# Editing a nanobody against a DUF4258 domain-containing protein

The target was a DUF4258 domain-containing protein, possibly a single domain of it. All structures and outcomes here were computed predictions, with nothing measured at the bench.

Target sequence: MPVVITEHARKRLNQKRQENISTSDIIEAASGIPGHIPSATRFRGFVAKSGRVFDIVAKDIPGRRLVVTVIGK

Starting nanobody: EVQLVESGGGVVQPGGSLRLSCAASGFTSDLRIDYWYRQAAGIERELIASIDDDGDTYYVDSVKGRFTISRDNSENTMYLQMNSLRAEDTGLYYCAREDWALFNEELFDDNAFEYWGQGTLVTVSS

The predicted pose of the binder on its target:
């Protein structure tokens, strides 16, 4: 299933709070979520390659998984 | 109708304190993160503090230890307690809310689930 990072999520990723979290970390995290995500939902506790812990908000639409935002921990 | 309204700005001497409020209406979801931003003249808005749906807070280094973000869920109000104010804290302070339950992939505006107040002015001068 293709993962798409929204423009909003990219904006958040460029903020200092999301330092050391990459687009590849987010794609890997979102791809690993099992099942269908019918509404925007926060998924918690992913670990970036850097060791940073982060959460994502994701939603499925026909043919795609959207990453709505990212929250560095 | 979704609205954020800031209040509590004013003129204060260096070392003083102010408490800003952000009253929200029309929101019904806990799936959100709330922010305070500030904007000095001629500069882009900068994020200074946030509080997420778990209650976790984040502060930029320039305000850490001096500013405290909090909220009162029963009043749908967020606060910024600003202590030890400095001249460089002068600016227009905005609250913002990112409400994930309002995300709609069919809208052209990718930020349609992000809401802003109109700002409250804080002036720190001797």
């Amino acid at each position: 299933m293709p993962v798409v990072i929204t423009e909003h999520a990219r904006k958040r990723l460029n903020q200092k709070r999301q330092e050391n979290i990459s687009t590849s970390d987010i794609i890997e995290a979102a791809s690993g979520i099992p099942g269908h995500i019918p509404s925007a939902t926060r998924f918690r506790g992913f670990v970036a390659k850097s060791g940073r812990v982060f959460d994502i908000v994701a939603k499925d639409i026909p043919g795609r998984r959207l990453v709505v935002t990212v929250i560095g921990k | 109708e979704v609205q954020l309204v800031e209040s509590g700005g004013g003129v204060v001497q260096p070392g003083g304190s102010l408490r800003l409020s952000c009253a929200a209406s029309g929101f019904t979801s806990d799936l959100r993160i709330d922010y305070w931003y500030r904007q000095a003249a001629g500069i882009e808005r900068e994020l200074i503090a946030s509080i997420d749906d778990d209650g976790d807070t984040y502060y930029v280094d320039s305000v850490k230890g001096r500013f405290t973000i909090s909220r009162d869920n029963s009043e749908n109000t967020m606060y910024l307690q600003m202590n030890s104010l400095r001249a460089e804290d002068t600016g227009l302070y905005y609250c913002a809310r990112e409400d994930w339950a309002l995300f709609n992939e069919e809208l052209f505006d990718d930020n349609a689930f992000e809401y802003w107040g109109q700002g409250t002015l804080v002036t720190v001068s001797s």

Numbering runs sequentially along each chain, and residues belong to the binder unless marked as the target's.

The starting design set acidic loops against a largely basic surface. In CDR2, Asp52, Asp53, Asp54 and Asp56 formed a web of salt bridges with target Arg17, Arg42, Arg44 and Lys73. In CDR3, Glu98 and Glu114 met the target helix carrying His8, Lys11 and Arg12, while Trp100, Phe103 and Phe113 covered nonpolar side chains on the target's strands.

## Candidate 1

Aspartate in place of Tyr35 and Glu105, glutamate in place of Asp53 and serine in place of Glu98 were expected to make little difference. The acid swaps kept their salt bridges. Ser98 gave up the bridge to target Arg12, but Asp35 formed one, perhaps compensating. The starting design remained the incumbent.

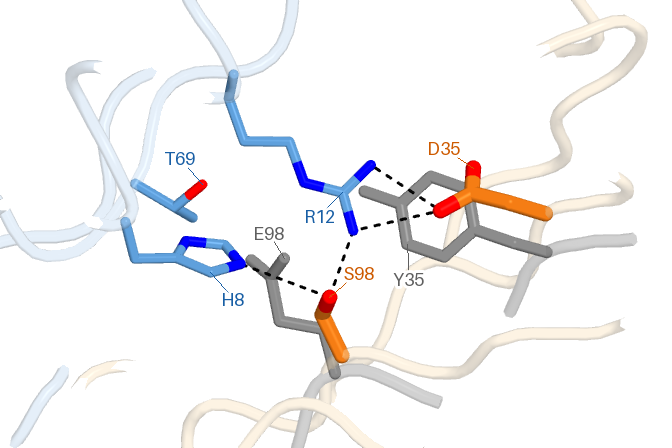
Ser98 and Asp35 near target His8, Arg12 and Thr69, with old side chains gray, new ones orange and target residues blue. Throughout, dashed lines are the polar contacts of just the one model drawn; a bond that most other predictions lack is treated as absent in the text.

## Candidate 2

Lysine in place of Asp56, tryptophan in place of Phe103 and arginine in place of Asp110 were expected to hurt. No reliable binding arrangement emerged. Asp56 had paired with target Lys73, so reversing its charge may have caused repulsion, though the other edits could also have mattered.

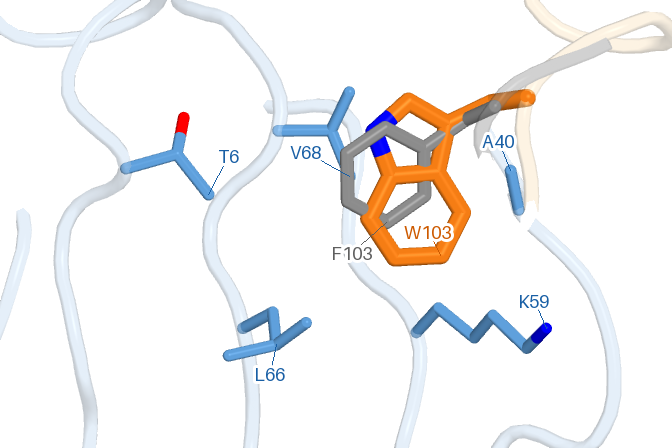
Tryptophan in place of Phe103, beside target Lys59, Leu66 and Val68.

## Candidate 3

Methionine in place of Asp54, isoleucine in place of Asp56 and leucine in place of Tyr58 were expected to hurt badly. The nanobody's placement became uncertain, plausibly because nonpolar side chains could not replace the salt bridges to target Arg42, Arg44 and Lys73.

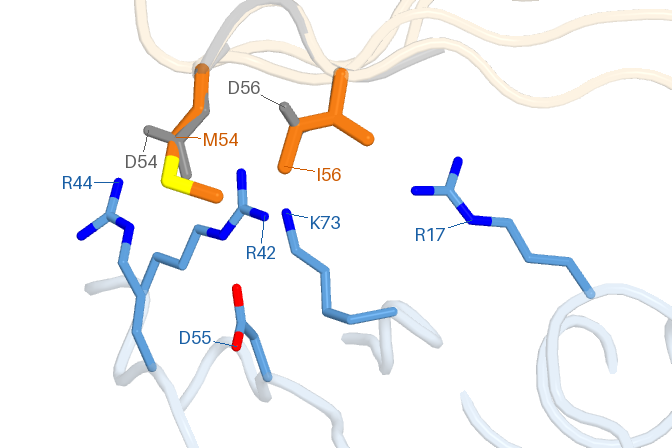
Met54 and Ile56 overlaid on the incumbent's pose, near target Arg42, Arg44 and Lys73.

## Candidate 4

With glutamate in place of Asp52 and threonine in place of Asp54, no real change was expected. Glu52 kept all three salt bridges but came near the like-charged target Asp55. Thr54 only grazed target Arg42 and Arg44. Losing one acid seemed tolerable while its neighbours stayed charged.

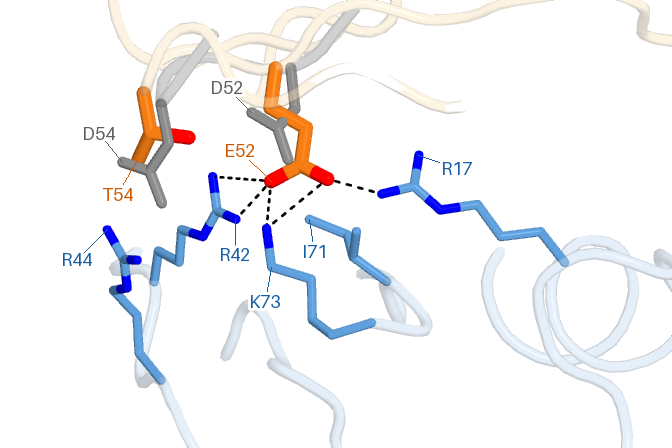
Glu52 and Thr54 among target Arg17, Arg42, Arg44 and Lys73.

## Candidate 5

Serine in place of Glu98, leucine in place of Phe103 and tyrosine in place of Glu114 were expected to hurt greatly. The complex could not be modelled reliably. Ser98 had been tolerated alongside Asp35, but here both acids facing target Arg12 vanished without replacement, a possible cause.

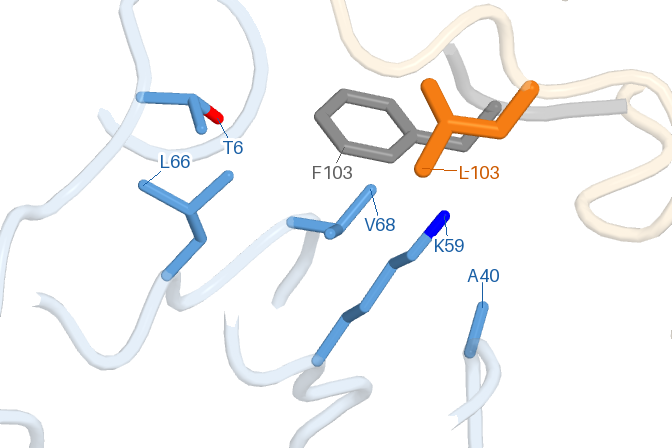
Leucine in place of Phe103, near target Lys59, Leu66 and Val68.

## Candidate 6

Methionine in place of Ser50 and serine in place of Asp52 were expected to hurt severely. Both original residues had held target Arg17, and Asp52 had also bridged target Arg42 and Lys73. Losing that hub may explain why no dependable pose was found.

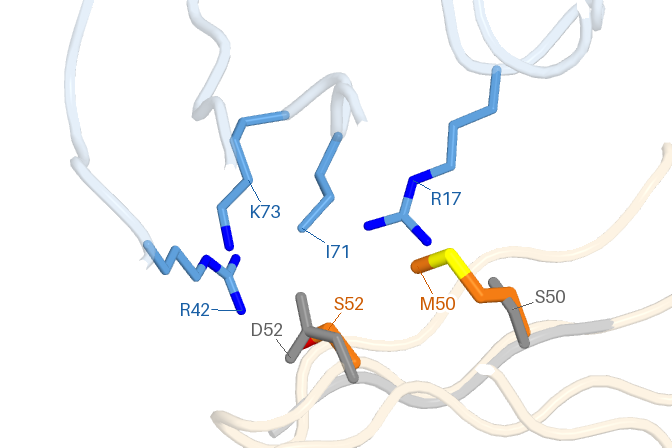
Met50 and Ser52 overlaid on the incumbent's pose, near target Arg17, Arg42 and Lys73.

## Candidate 7

Aspartate in place of Tyr58 and leucine in place of Trp100 were expected to help, and this became the incumbent. Asp58 still lay against target Arg17, adding negative charge to a basic neighbourhood. The smaller Leu100 kept target Val57 and Thr69 but released target Arg42 and Ile71, the latter now met by Ile33 and Asp52. Neither edit could be credited alone.

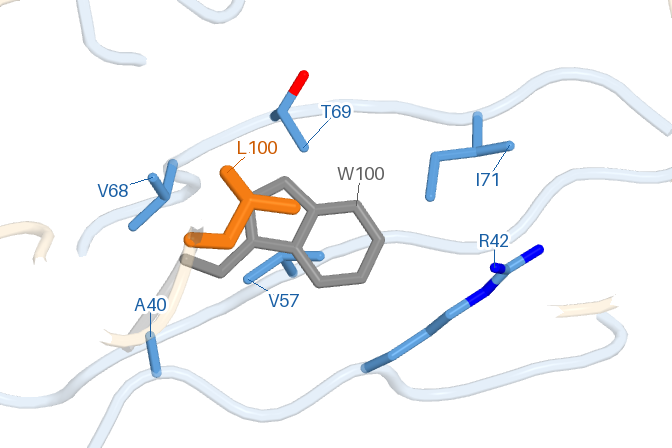
Leucine in place of Trp100, near target Arg42, Val57, Thr69 and Ile71.

## Candidate 8

Alanine in place of Ser50, glutamate in place of Asp52 and tyrosine in place of Glu98 were expected to hurt badly. The pose was uncertain. Since Glu52 had been tolerated earlier, suspicion fell on losing Ser50's hydrogen bond to target Arg17 and Glu98's salt bridge to target Arg12.

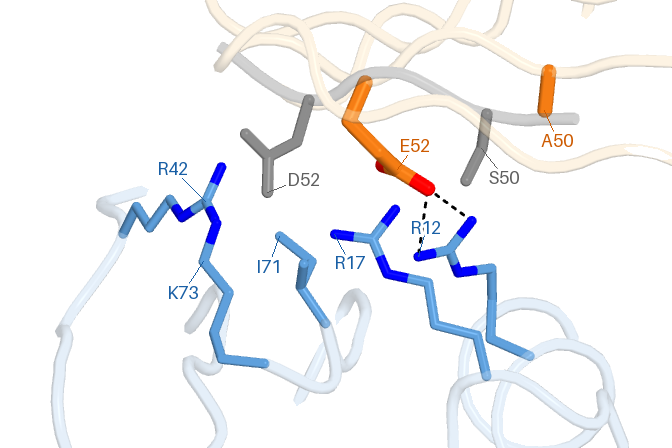
Glu52 and Ala50 with target Arg12, Arg17, Arg42 and Lys73.

## Candidate 9

Aspartate in place of Glu98, tryptophan in place of Leu100 and proline in place of Glu105 were expected to help, and all were carried forward. The shorter Asp98 still reached target His8 and Arg12. The restored tryptophan spread across target Ala40, Arg42, Val57 and Ile71, a broader footprint than leucine's. Pro105 rested against target Lys59 and Ile61, giving up a salt bridge, while Asp58 gained one with target Lys16.

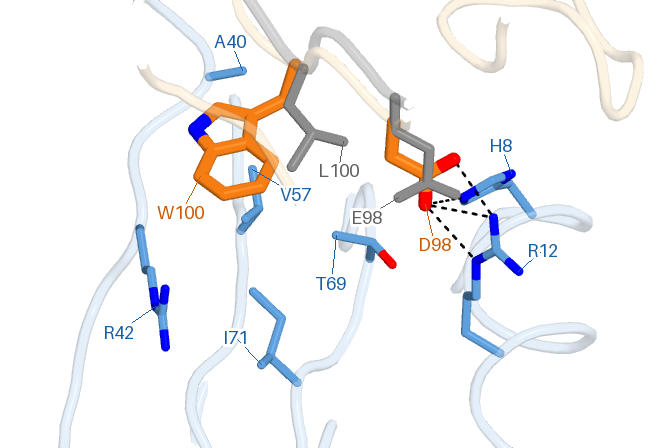
Trp100 and Asp98 with target His8, Arg12, Arg42, Val57 and Ile71.

## Candidate 10

Proline in place of Asp52, serine in place of Asp56, valine in place of Thr57 and threonine in place of Asp110 were expected to hurt greatly. No trustworthy arrangement appeared, perhaps because CDR2 had lost two acids serving target Arg17, Arg42 and Lys73. Proline may also have distorted the loop.

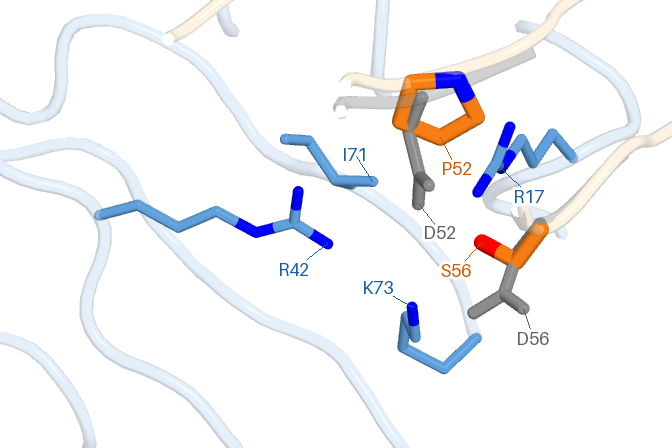
Pro52 and Ser56 overlaid on the incumbent's pose, near target Arg17, Arg42 and Lys73.

## Candidate 11

Tyrosine in place of Asp58, aspartate in place of Phe108 and Asn111, and glycine in place of Asp109 were expected to leave things about level. Asp111 gained a salt bridge to target Lys11, while positions 58 and 52 lost theirs to target Lys16 and Lys73, possibly cancelling the gain. The incumbent stayed.

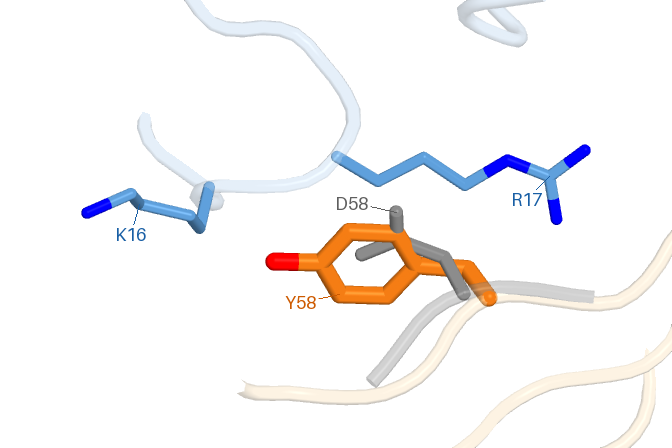
Tyrosine in place of Asp58, beside target Lys16 and Arg17.

## Candidate 12

Asparagine in place of Asp30, glutamate in place of Phe108, aspartate in place of Asn111 and glycine in place of Ala112 were expected to help, giving a new incumbent. None of the replaced residues had touched the target consistently. Only Asp111 now did, hydrogen-bonding to target His8 and pairing with target Lys11, this time with Asp58 retained. It was the likeliest contributor, though not tested alone.

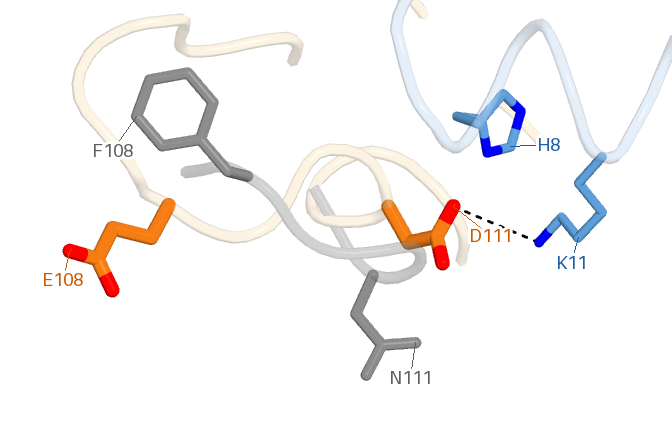
Asp111 and Glu108, shown with target His8 and Lys11.

## Candidate 13

Methionine in place of Asp54 and histidine in place of Asp56 were expected to hurt severely. As in candidate 3, removing both acids left the pose unresolved, again suggesting that target Arg42, Arg44 and Lys73 needed their countercharge.

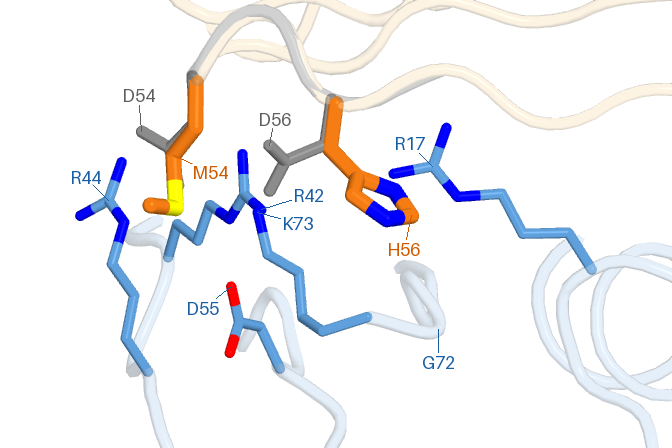
Met54 and His56 overlaid on the incumbent's pose, near target Arg42, Arg44 and Lys73.

## Candidate 14

Aspartate in place of Tyr35, glycine in place of Asp56 and Pro105, and threonine in place of Asp98 were expected to hurt badly. Asp35 took over the bridge to target Arg12, as in candidate 1. However, target Lys73 lost its bridges to positions 52 and 56, and Gly105 scarcely reached target Lys59 and Ile61. These losses, perhaps with looser loops, apparently outweighed new contacts from Glu108.

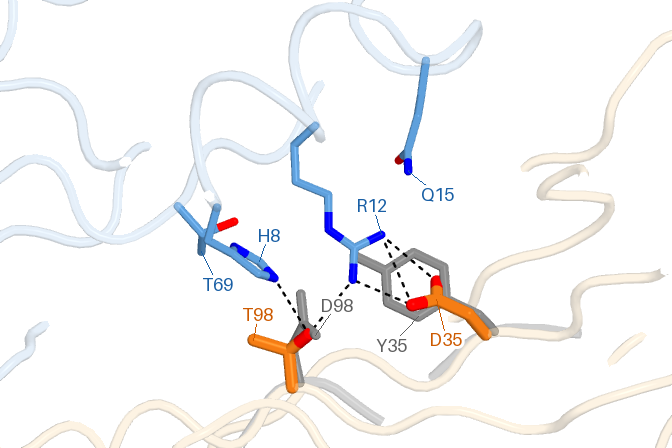
Thr98 and Asp35 near target His8, Arg12, Gln15 and Thr69.

## Candidate 15

Arginine in place of Tyr35, serine in place of Asp54, proline in place of Asp98 and leucine in place of Phe113 were expected to hurt greatly. The nanobody had no convincing placement. One plausible cause was putting a positive charge beside target Arg12 while removing its partner, Asp98.

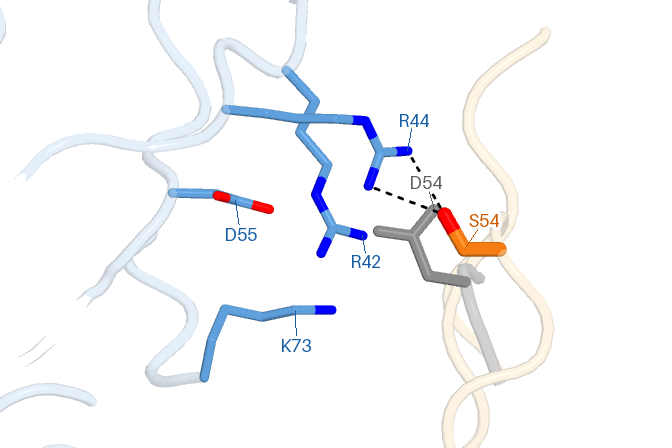
Serine in place of Asp54, near target Arg42, Arg44, Asp55 and Lys73.

## Candidate 16

Glutamine in place of Pro105 and Asp111, with lysine in place of Asp110, was expected to hurt. Gln105 hydrogen-bonded to target Lys59, but Lys110 let go of target Thr6 and Glu7, and neutral Gln111 only brushed target His8 and Lys11. Reduced contact with the helix probably dominated.

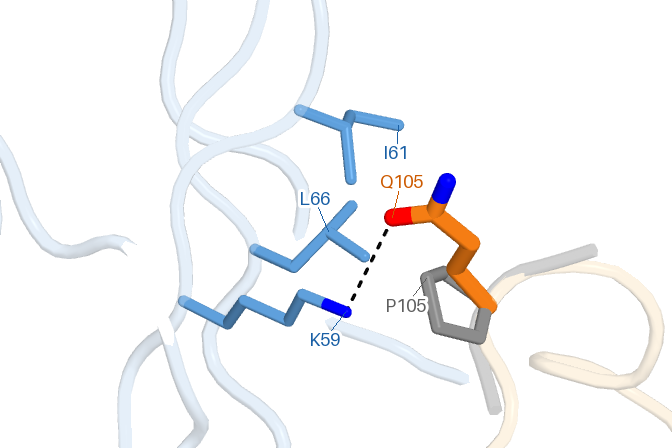
Glutamine in place of Pro105, beside target Lys59, Ile61 and Leu66.

## Candidate 17

Glutamate in place of Asp58, serine in place of Asp98 and valine in place of Trp100 were expected to hurt severely. Despite its charge, Glu58 missed the bridge to target Lys16. Ser98 hardly engaged target His8 or Arg12, with no Asp35 to compensate. Val100 reached only target Val57 and Val68, covering less than tryptophan had.

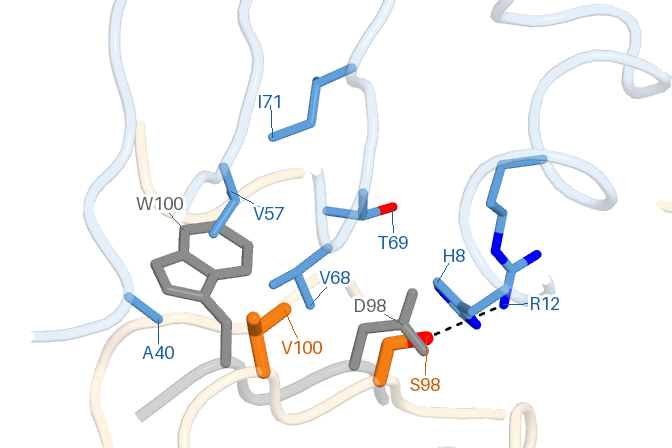
Val100 and Ser98 with target His8, Arg12, Val57, Val68 and Ile71.

## Candidate 18

Leucine in place of Ile33, isoleucine in place of Asp110 and asparagine in place of Asp111 were expected to hurt badly. Leu33 settled against target Ile71, but Ile110 lost the hydrogen bond to target Glu7's backbone, and Asn111 lost the bridge to target Lys11. As in candidate 16, the aspartate pair appeared important.

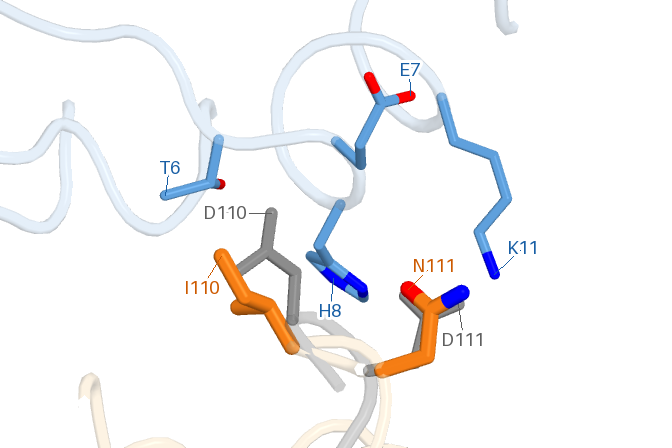
Ile110 and Asn111 near target Thr6, Glu7, His8 and Lys11.

## The final design

Candidate 12 was the best overall, and was predicted to be far better than the start. It carried Asp58 from candidate 7, Asp98 and Pro105 from candidate 9, and its own Asn30, Glu108, Asp111 and Gly112.

Final sequence: EVQLVESGGGVVQPGGSLRLSCAASGFTSNLRIDYWYRQAAGIERELIASIDDDGDTDYVDSVKGRFTISRDNSENTMYLQMNSLRAEDTGLYYCARDDWALFNPELEDDDGFEYWGQGTLVTVSS

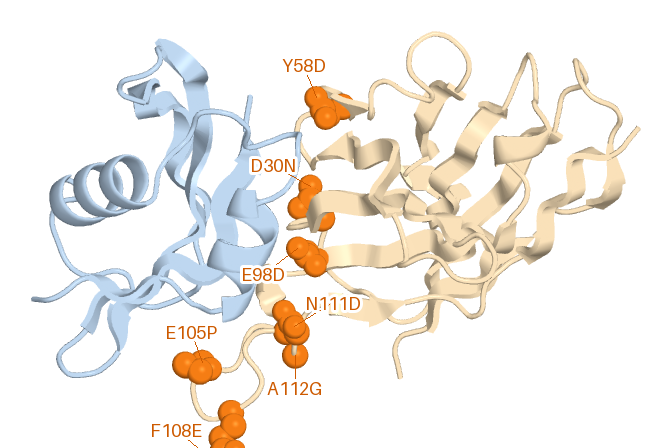
The final complex, with the target pale blue, the binder pale orange and side chains differing from the start as orange spheres.

## What this target wants

The predictions favored an acidic CDR2, with aspartates at 52, 53, 54, 56 and 58 facing target Lys16, Arg17, Arg42, Arg44 and Lys73. Glutamate was tolerated at 52 and 53 in some combinations. They also favored acids at 98, 111 and 114 against target His8, Lys11 and Arg12, with Asp110 holding the backbone of target Glu7. On the strands, the favored design used broad aromatic side chains at 100, 103 and 113, with proline at 105, although leucine at 100 had featured in one improvement.

Because edits came in groups, individual preferences remained inferences. The predictions argued against neutralizing position 52, removing Asp54 and Asp56 together, replacing both Asp110 and Asp111, dropping the acid at 98 without another partner for target Arg12, and adding positive charge opposite this basic surface.